# Fitting a minibinder to a polar face of a tautomerase

A surface rich in charges and amides is a difficult place to bind. Water already satisfies those groups, so a binder must replace the hydrogen bonds it displaces and cover what little nonpolar surface is available. A helical face of a tautomerase from Mycobacteriaceae posed this problem for an 82-residue minibinder.

Target sequence: MPMLDVYIPEHALPAEAETRLLRQLAEILIEHEGADPSDPVARSLAKVWLHRPAAMLHAGETPTAPHYKVIASVPQGQLDEARTASVVADITNAILAAEDGRYDQDALRIWVIGNEIPDGNWGAGGRVVRLADIAAAVLRDSDKGREYAEQRLAGQQATLVGSTGG

Starting binder: NSEDEFFDTAADIAERYLEDVAENGGEETDPQDAALAHRVLRLIVRYRAKKENGDASPDDREHVLDYVKYFLRLLARARRAQ

All structures and outcomes here came from computational prediction, with no laboratory measurement behind them.

In the starting model, binder helix 2 placed Q32 and L36 against target N93, while its R39 and R46 reached acidic target residues. Binder helix 3 ran from target R20 and Q24, past A97, to the loop bearing D100 and Q105. Each variant was compared with the baseline, the best design up to that point.

## A35G/R39H/R46A/E62D

Once A35G/R39H/R46A/E62D was introduced, the predicted interaction weakened sharply. Binder R39 had formed salt bridges with target E31 and D90, and R46 with E27 and E31. Both arginines disappeared, glycine may have loosened helix 2, and the side chain against target R20 was shortened. No reliable pose emerged, and the blame could not be divided.

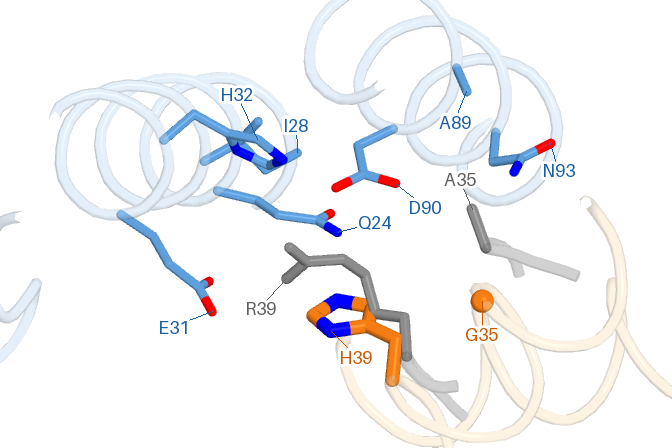
R39H and A35G near target E31, D90 and N93, with old side chains gray, new ones orange and target residues blue. Only one of the repeated predictions is pictured each time, with dashes for its possible hydrogen bonds; the discussion ignores those that don't recur across predictions.

## R39Y

In the R39Y variant, the modelled bond with the target was far weaker than in the baseline. This substitution alone left the binder without a dependable placement. Tyrosine could not reproduce the salt bridges to target E31 and D90, and its rigid ring may have fitted poorly between the helices.

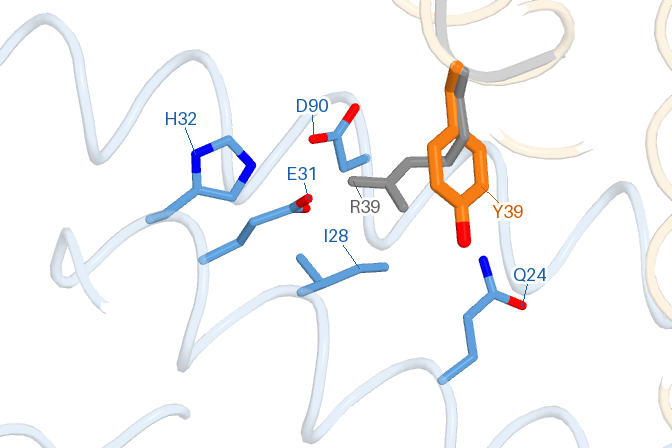
R39Y laid onto the earlier design's pose, near target I28, E31 and D90.

## L36F

The L36F variant's predicted affinity was much lower than the baseline's. Leucine on binder helix 2 had rested against target N93, whereas with phenylalanine the complex had no convincing arrangement. The site seemed sensitive to side-chain shape, since hydrophobic character was preserved.

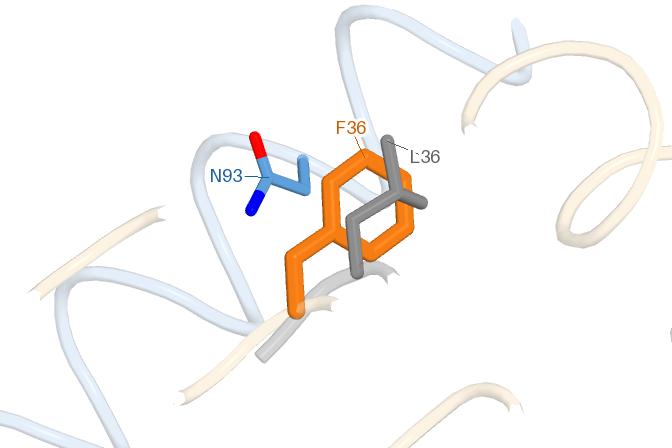
L36F beside target N93.

## L74T

With L74T, the predicted interaction persisted essentially unaltered. Leucine on binder helix 3 had only grazed target Q105, and threonine formed a hydrogen bond to it. An exposed hydrogen bond often just replaces one to water, which may explain why nothing was gained.

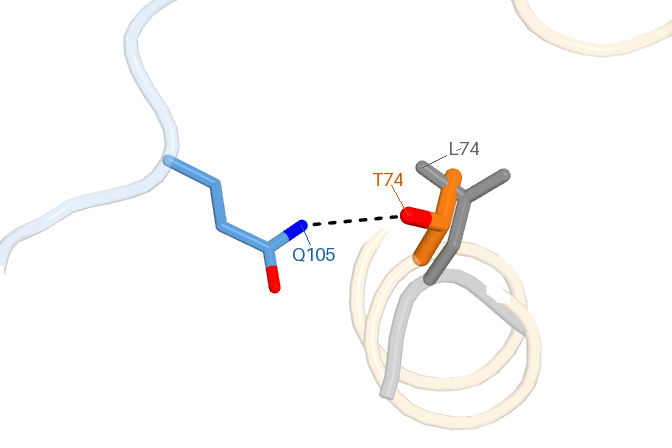
L74T beside target Q105.

## H63T

In the H63T variant, the computed bond was far stronger than in the baseline. Histidine on binder helix 3 had both touched and hydrogen-bonded to target Q24. Threonine kept the packing, while binder R39 picked up a hydrogen bond to Q24, and binder D66 no longer lay close to the like-charged target D100. The smaller side chain plausibly let the helices settle more comfortably. H63T was carried forward as the new baseline.

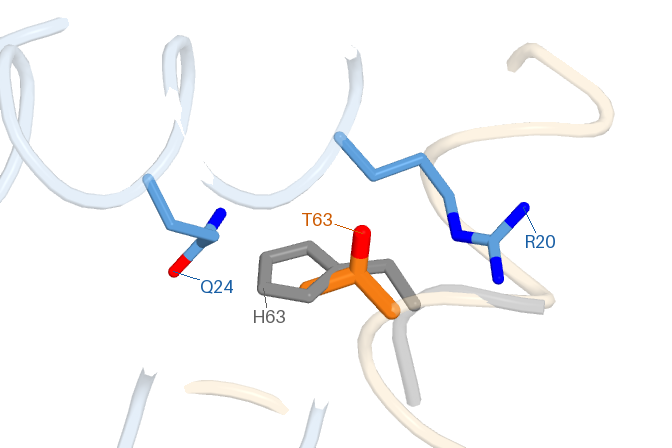
H63T near target R20 and Q24.

## L36K

Predicted affinity was much lower for L36K than for the new baseline. Lysine still lay against target N93, but binder Q32 lost its hydrogen bonds to N93 and its packing on target T92. Extra contacts from binder R39 and R42 did not compensate. This suggested that leucine helped hold the neighboring glutamine in place.

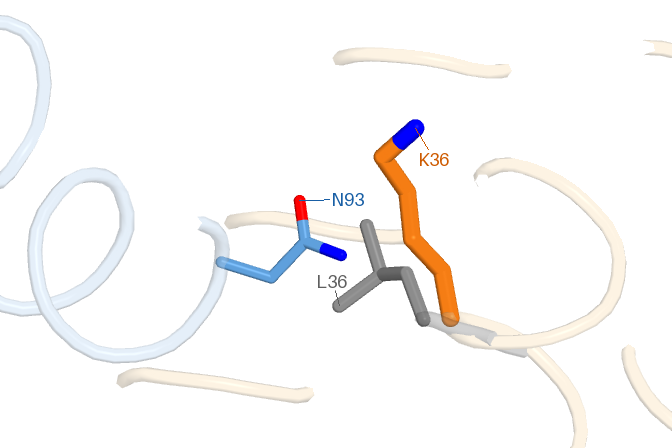
L36K beside target N93.

## A35L/R42E/E62K/D66E

Introducing A35L/R42E/E62K/D66E greatly weakened the predicted interaction, and no trustworthy pose remained. Leucine may have crowded the spot where binder A35 skimmed target A89, D90 and N93. The charge reversals also risked repulsion, placing an acid near target E31 and a base near target R20. Neither these effects nor the lengthening of binder D66 was isolated.

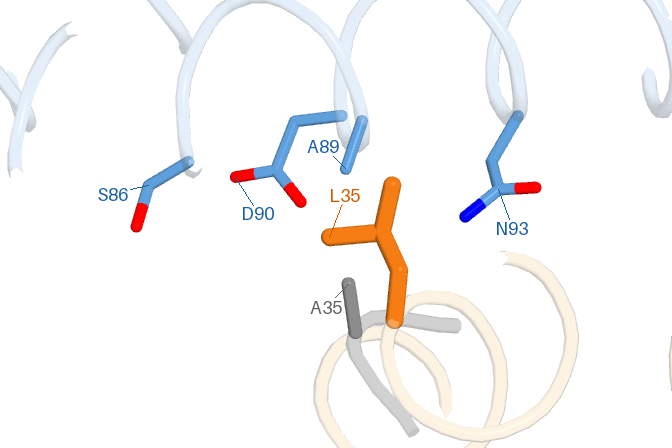
A35L laid onto the earlier design's pose, near target A89, D90 and N93.

## Q32Y/R39F/K69E/Y70H

The Q32Y/R39F/K69E/Y70H variant was modelled as binding far more weakly than the baseline. It replaced both binder residues that hydrogen-bonded to target N93, removed the charge paired with target E31, and turned the lysine facing target D100 into an acid. Any of these could have contributed to the absence of a credible pose.

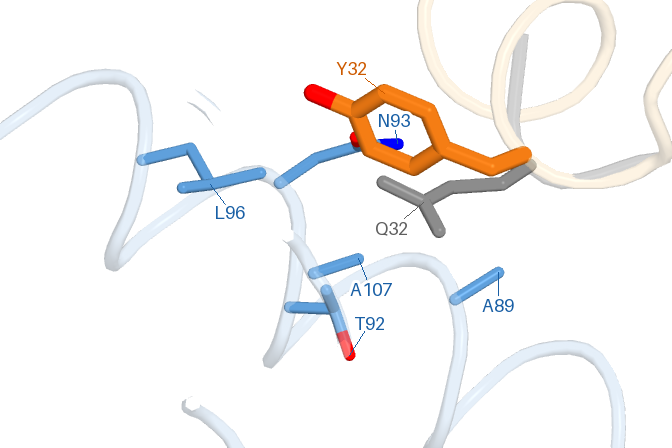
Q32Y laid onto the earlier design's pose, near target A89, T92 and N93.

## R77K

The R77K variant's predicted affinity was about the same as the baseline's. Arginine on binder helix 3 had leaned on target Q105, while lysine made no lasting contact. Binder D66 also moved back toward target D100. The contact at this edge evidently contributed little.

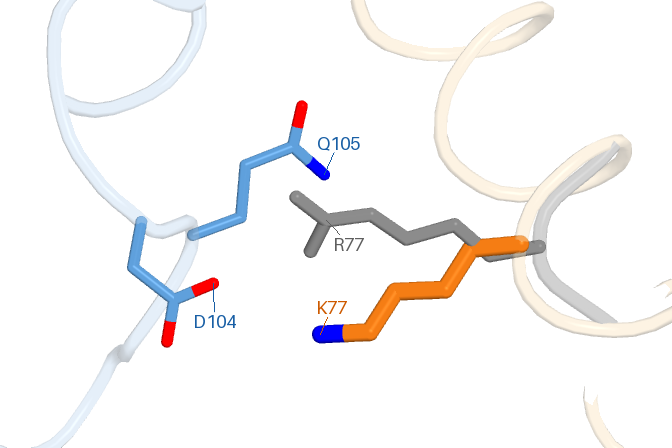
R77K near target D104 and Q105.

## E62Q/K69R/Y70L/R77K

Once E62Q/K69R/Y70L/R77K was introduced, predicted binding stayed roughly level. Binder Q62 still packed against target R20, R69 preserved the salt bridge to target D100, and K77 again lacked a steady partner. Binder L70 gave up tyrosine's hydrogen bond to target N93 but covered the same patch of N93, L96, A97 and Q105. Coverage therefore seemed more important there than the hydroxyl. The baseline remained H63T.

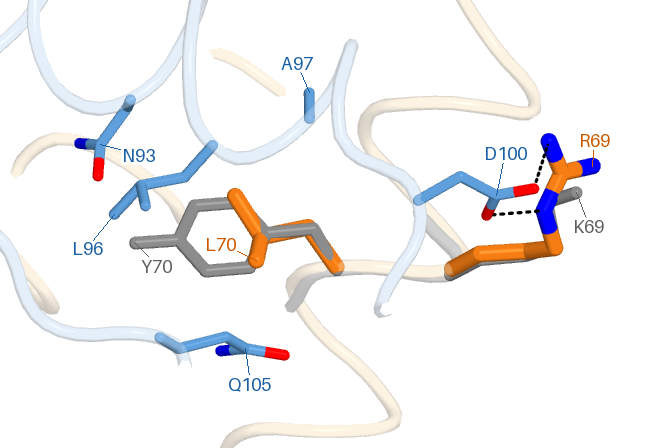
Y70L and K69R near target N93, L96, A97, D100 and Q105.

## L36F/R42H/L43F/R77E

In the L36F/R42H/L43F/R77E variant, the predicted bond was weaker than in the baseline. Binder F36 touched target N93, but binder Q32 lost its hold on T92 and N93, as it had with L36K. Binder H42 made no steady contact, and F43 only brushed target Q24. A hydrogen bond from binder E77 to target Q105 and a salt bridge from R39 to target D90 did not offset the loss. The contacts did not explain why this combination suffered less than L36F alone had in the starting design.

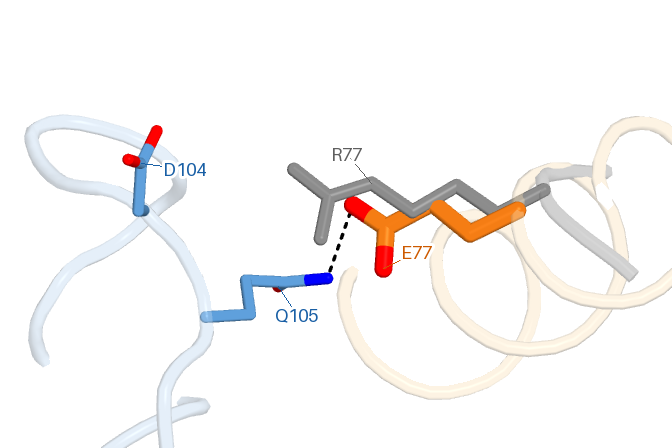
R77E near target D104 and Q105.

## L36E/R39D/R42V/D59S

Computed affinity fell far below the baseline's with L36E/R39D/R42V/D59S, which yielded no settled pose. Binder helix 2 now presented additional acids toward target E31 and D90, and binder D59 could no longer pair with target R23. Electrostatic mismatch was a likely cause, although the leucine against target N93 was lost too.

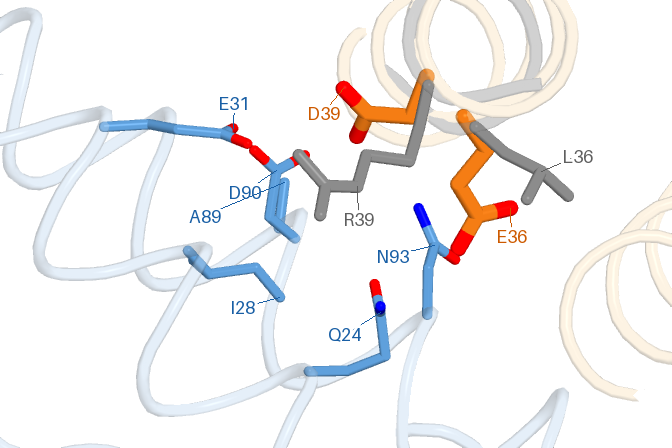
R39D and L36E laid onto the earlier design's pose, near target E31, D90 and N93.

## R39Q/R42M/L43R/D66N

With R39Q/R42M/L43R/D66N, the modelled interaction remained about as strong. Binder Q39 packed on target D90 instead of bridging to E31, while M42 and R43 had no stable contacts. Binder N66 lost the salt bridge to target R20 but lay against A97 and D100. Meanwhile, binder D59 paired with R20 and T63 hydrogen-bonded to target Q24. Arginine at binder position 39 was thus replaceable in this combination, perhaps because glutamine is also flexible and polar.

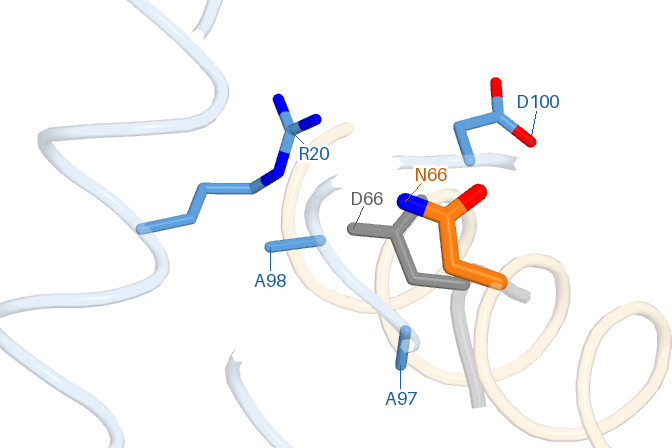
D66N near target R20, A97 and D100.

## Q32T/R39N/D59W/R73K

In the Q32T/R39N/D59W/R73K variant, predicted binding was far weaker than in the baseline, with no reliable placement. The shorter side chains at binder positions 32 and 39 may have fallen short of target N93 and E31. Tryptophan removed the acid facing target R23, while lysine kept the charge that had faced D100. Their separate effects remained unknown.

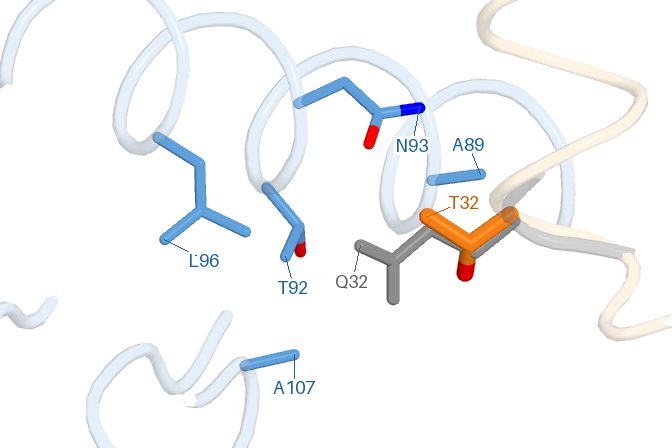
Q32T laid onto the earlier design's pose, near target A89, T92 and N93.

## R39I/Y67L/R73S/R77N

The R39I/Y67L/R73S/R77N variant's expected affinity was much lower than the baseline's, and its pose was uncertain. Binder Y67 had covered target A94 and A97, whose small side chains leave room for a ring, and leucine may have filled that space poorly. However, the arginines contacting target E31, D100 and Q105 were removed at the same time.

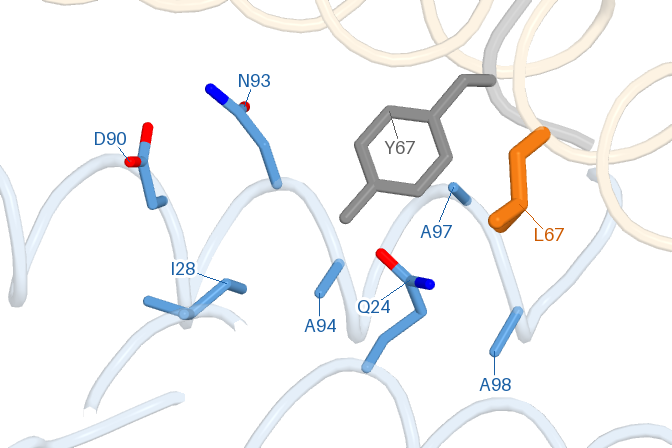
Y67L laid onto the earlier design's pose, near target Q24, A94 and A97.

## D33F/E62Q/D66E/Y70L

Once D33F/E62Q/D66E/Y70L was introduced, the predicted interaction strengthened. Binder F33, like the aspartate before it, made no steady target contact. Binder Q62 stayed against target R20, E66 kept the R20 salt bridge despite lying near target D100, and L70 covered tyrosine's former patch.

Elsewhere, binder D59 gained a salt bridge to R20, L74 packed on target Q105, and Y67 took over from R39 in hydrogen-bonding to target Q24. Because E62Q and Y70L had appeared in a neutral combination, D33F or D66E may have mattered, but none was tested alone. All four were carried into the new baseline.

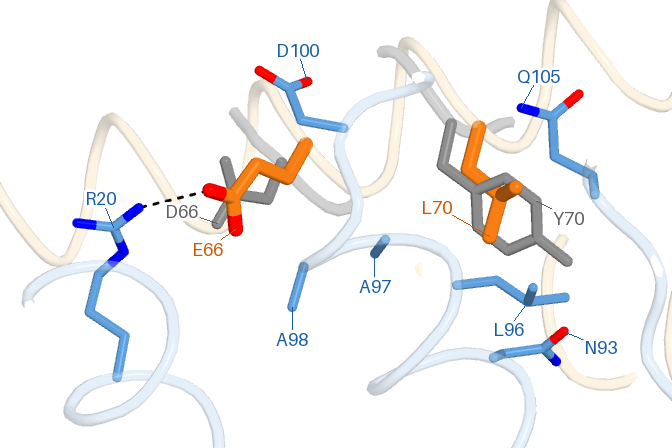
Y70L and D66E near target R20, N93, A97 and D100.

## A35S/L36S/T63Q/R77Q

In the A35S/L36S/T63Q/R77Q variant, the computed bond was weaker than in that baseline. Binder S35 hydrogen-bonded to target D90, and Q77 to target Q105. However, binder S36 scarcely reached target N93, and Q63 lost threonine's hydrogen bond to target Q24. Binder Q32 slipped off target T92, and Y67 lost contacts with Q24 and A94. New polar contacts apparently could not repay the poorer central fit.

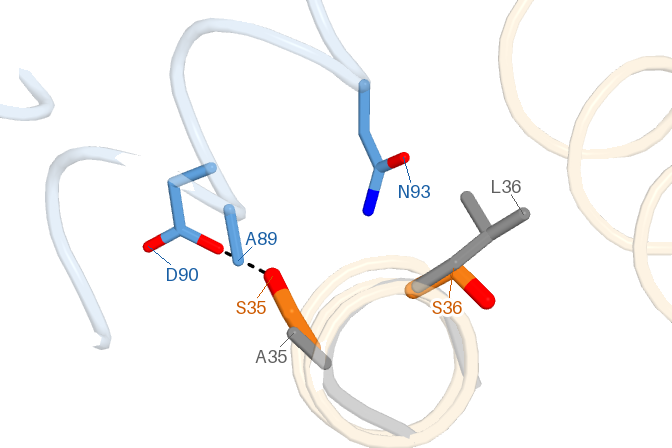
A35S and L36S near target A89, D90 and N93.

## The resulting design

The best design carried D33F/E62Q/H63T/D66E/Y70L. It had a confidently modelled interface and was predicted to bind far better than the starting binder.

Final sequence: NSEDEFFDTAADIAERYLEDVAENGGEETDPQFAALAHRVLRLIVRYRAKKENGDASPDDRQTVLEYVKLFLRLLARARRAQ

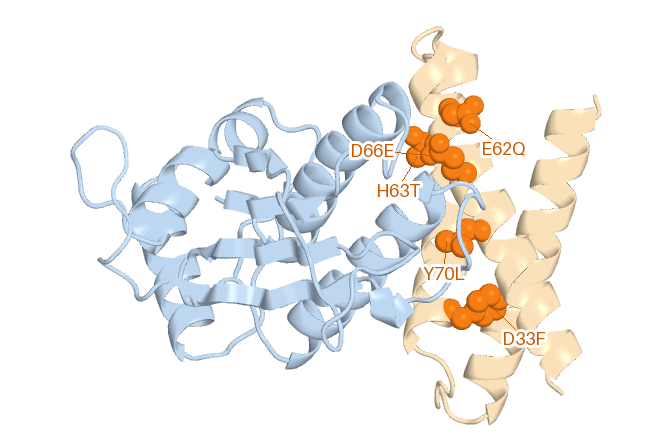
The final complex, with the target pale blue, the binder pale orange and side chains that differ from the start as orange spheres.

## What this target wants from a binder

Around target T92 and N93, the predictions favored binder Q32 for hydrogen bonding and L36 for packing. Every variant that replaced L36 fared worse. Near target Q24, a compact threonine at binder position 63 gave the clearest single gain. Binder Y67 covered target A94 and A97, and either leucine or tyrosine served at position 70.

The favored charges complemented the target: binder acids at 59 and 66 faced its arginines, K69 faced D100, and R39 and R42 faced E31. Individual salt bridges could be spared, since glutamine at 39 and asparagine at 66 were tolerated in one combination.

The predictions argued against rings at binder positions 36 and 39 and, less directly, against bulk at 35 or charge reversals opposite charged target residues. Binder positions 74 and 77 were more forgiving, but adding hydrogen bonds there brought no evident benefit.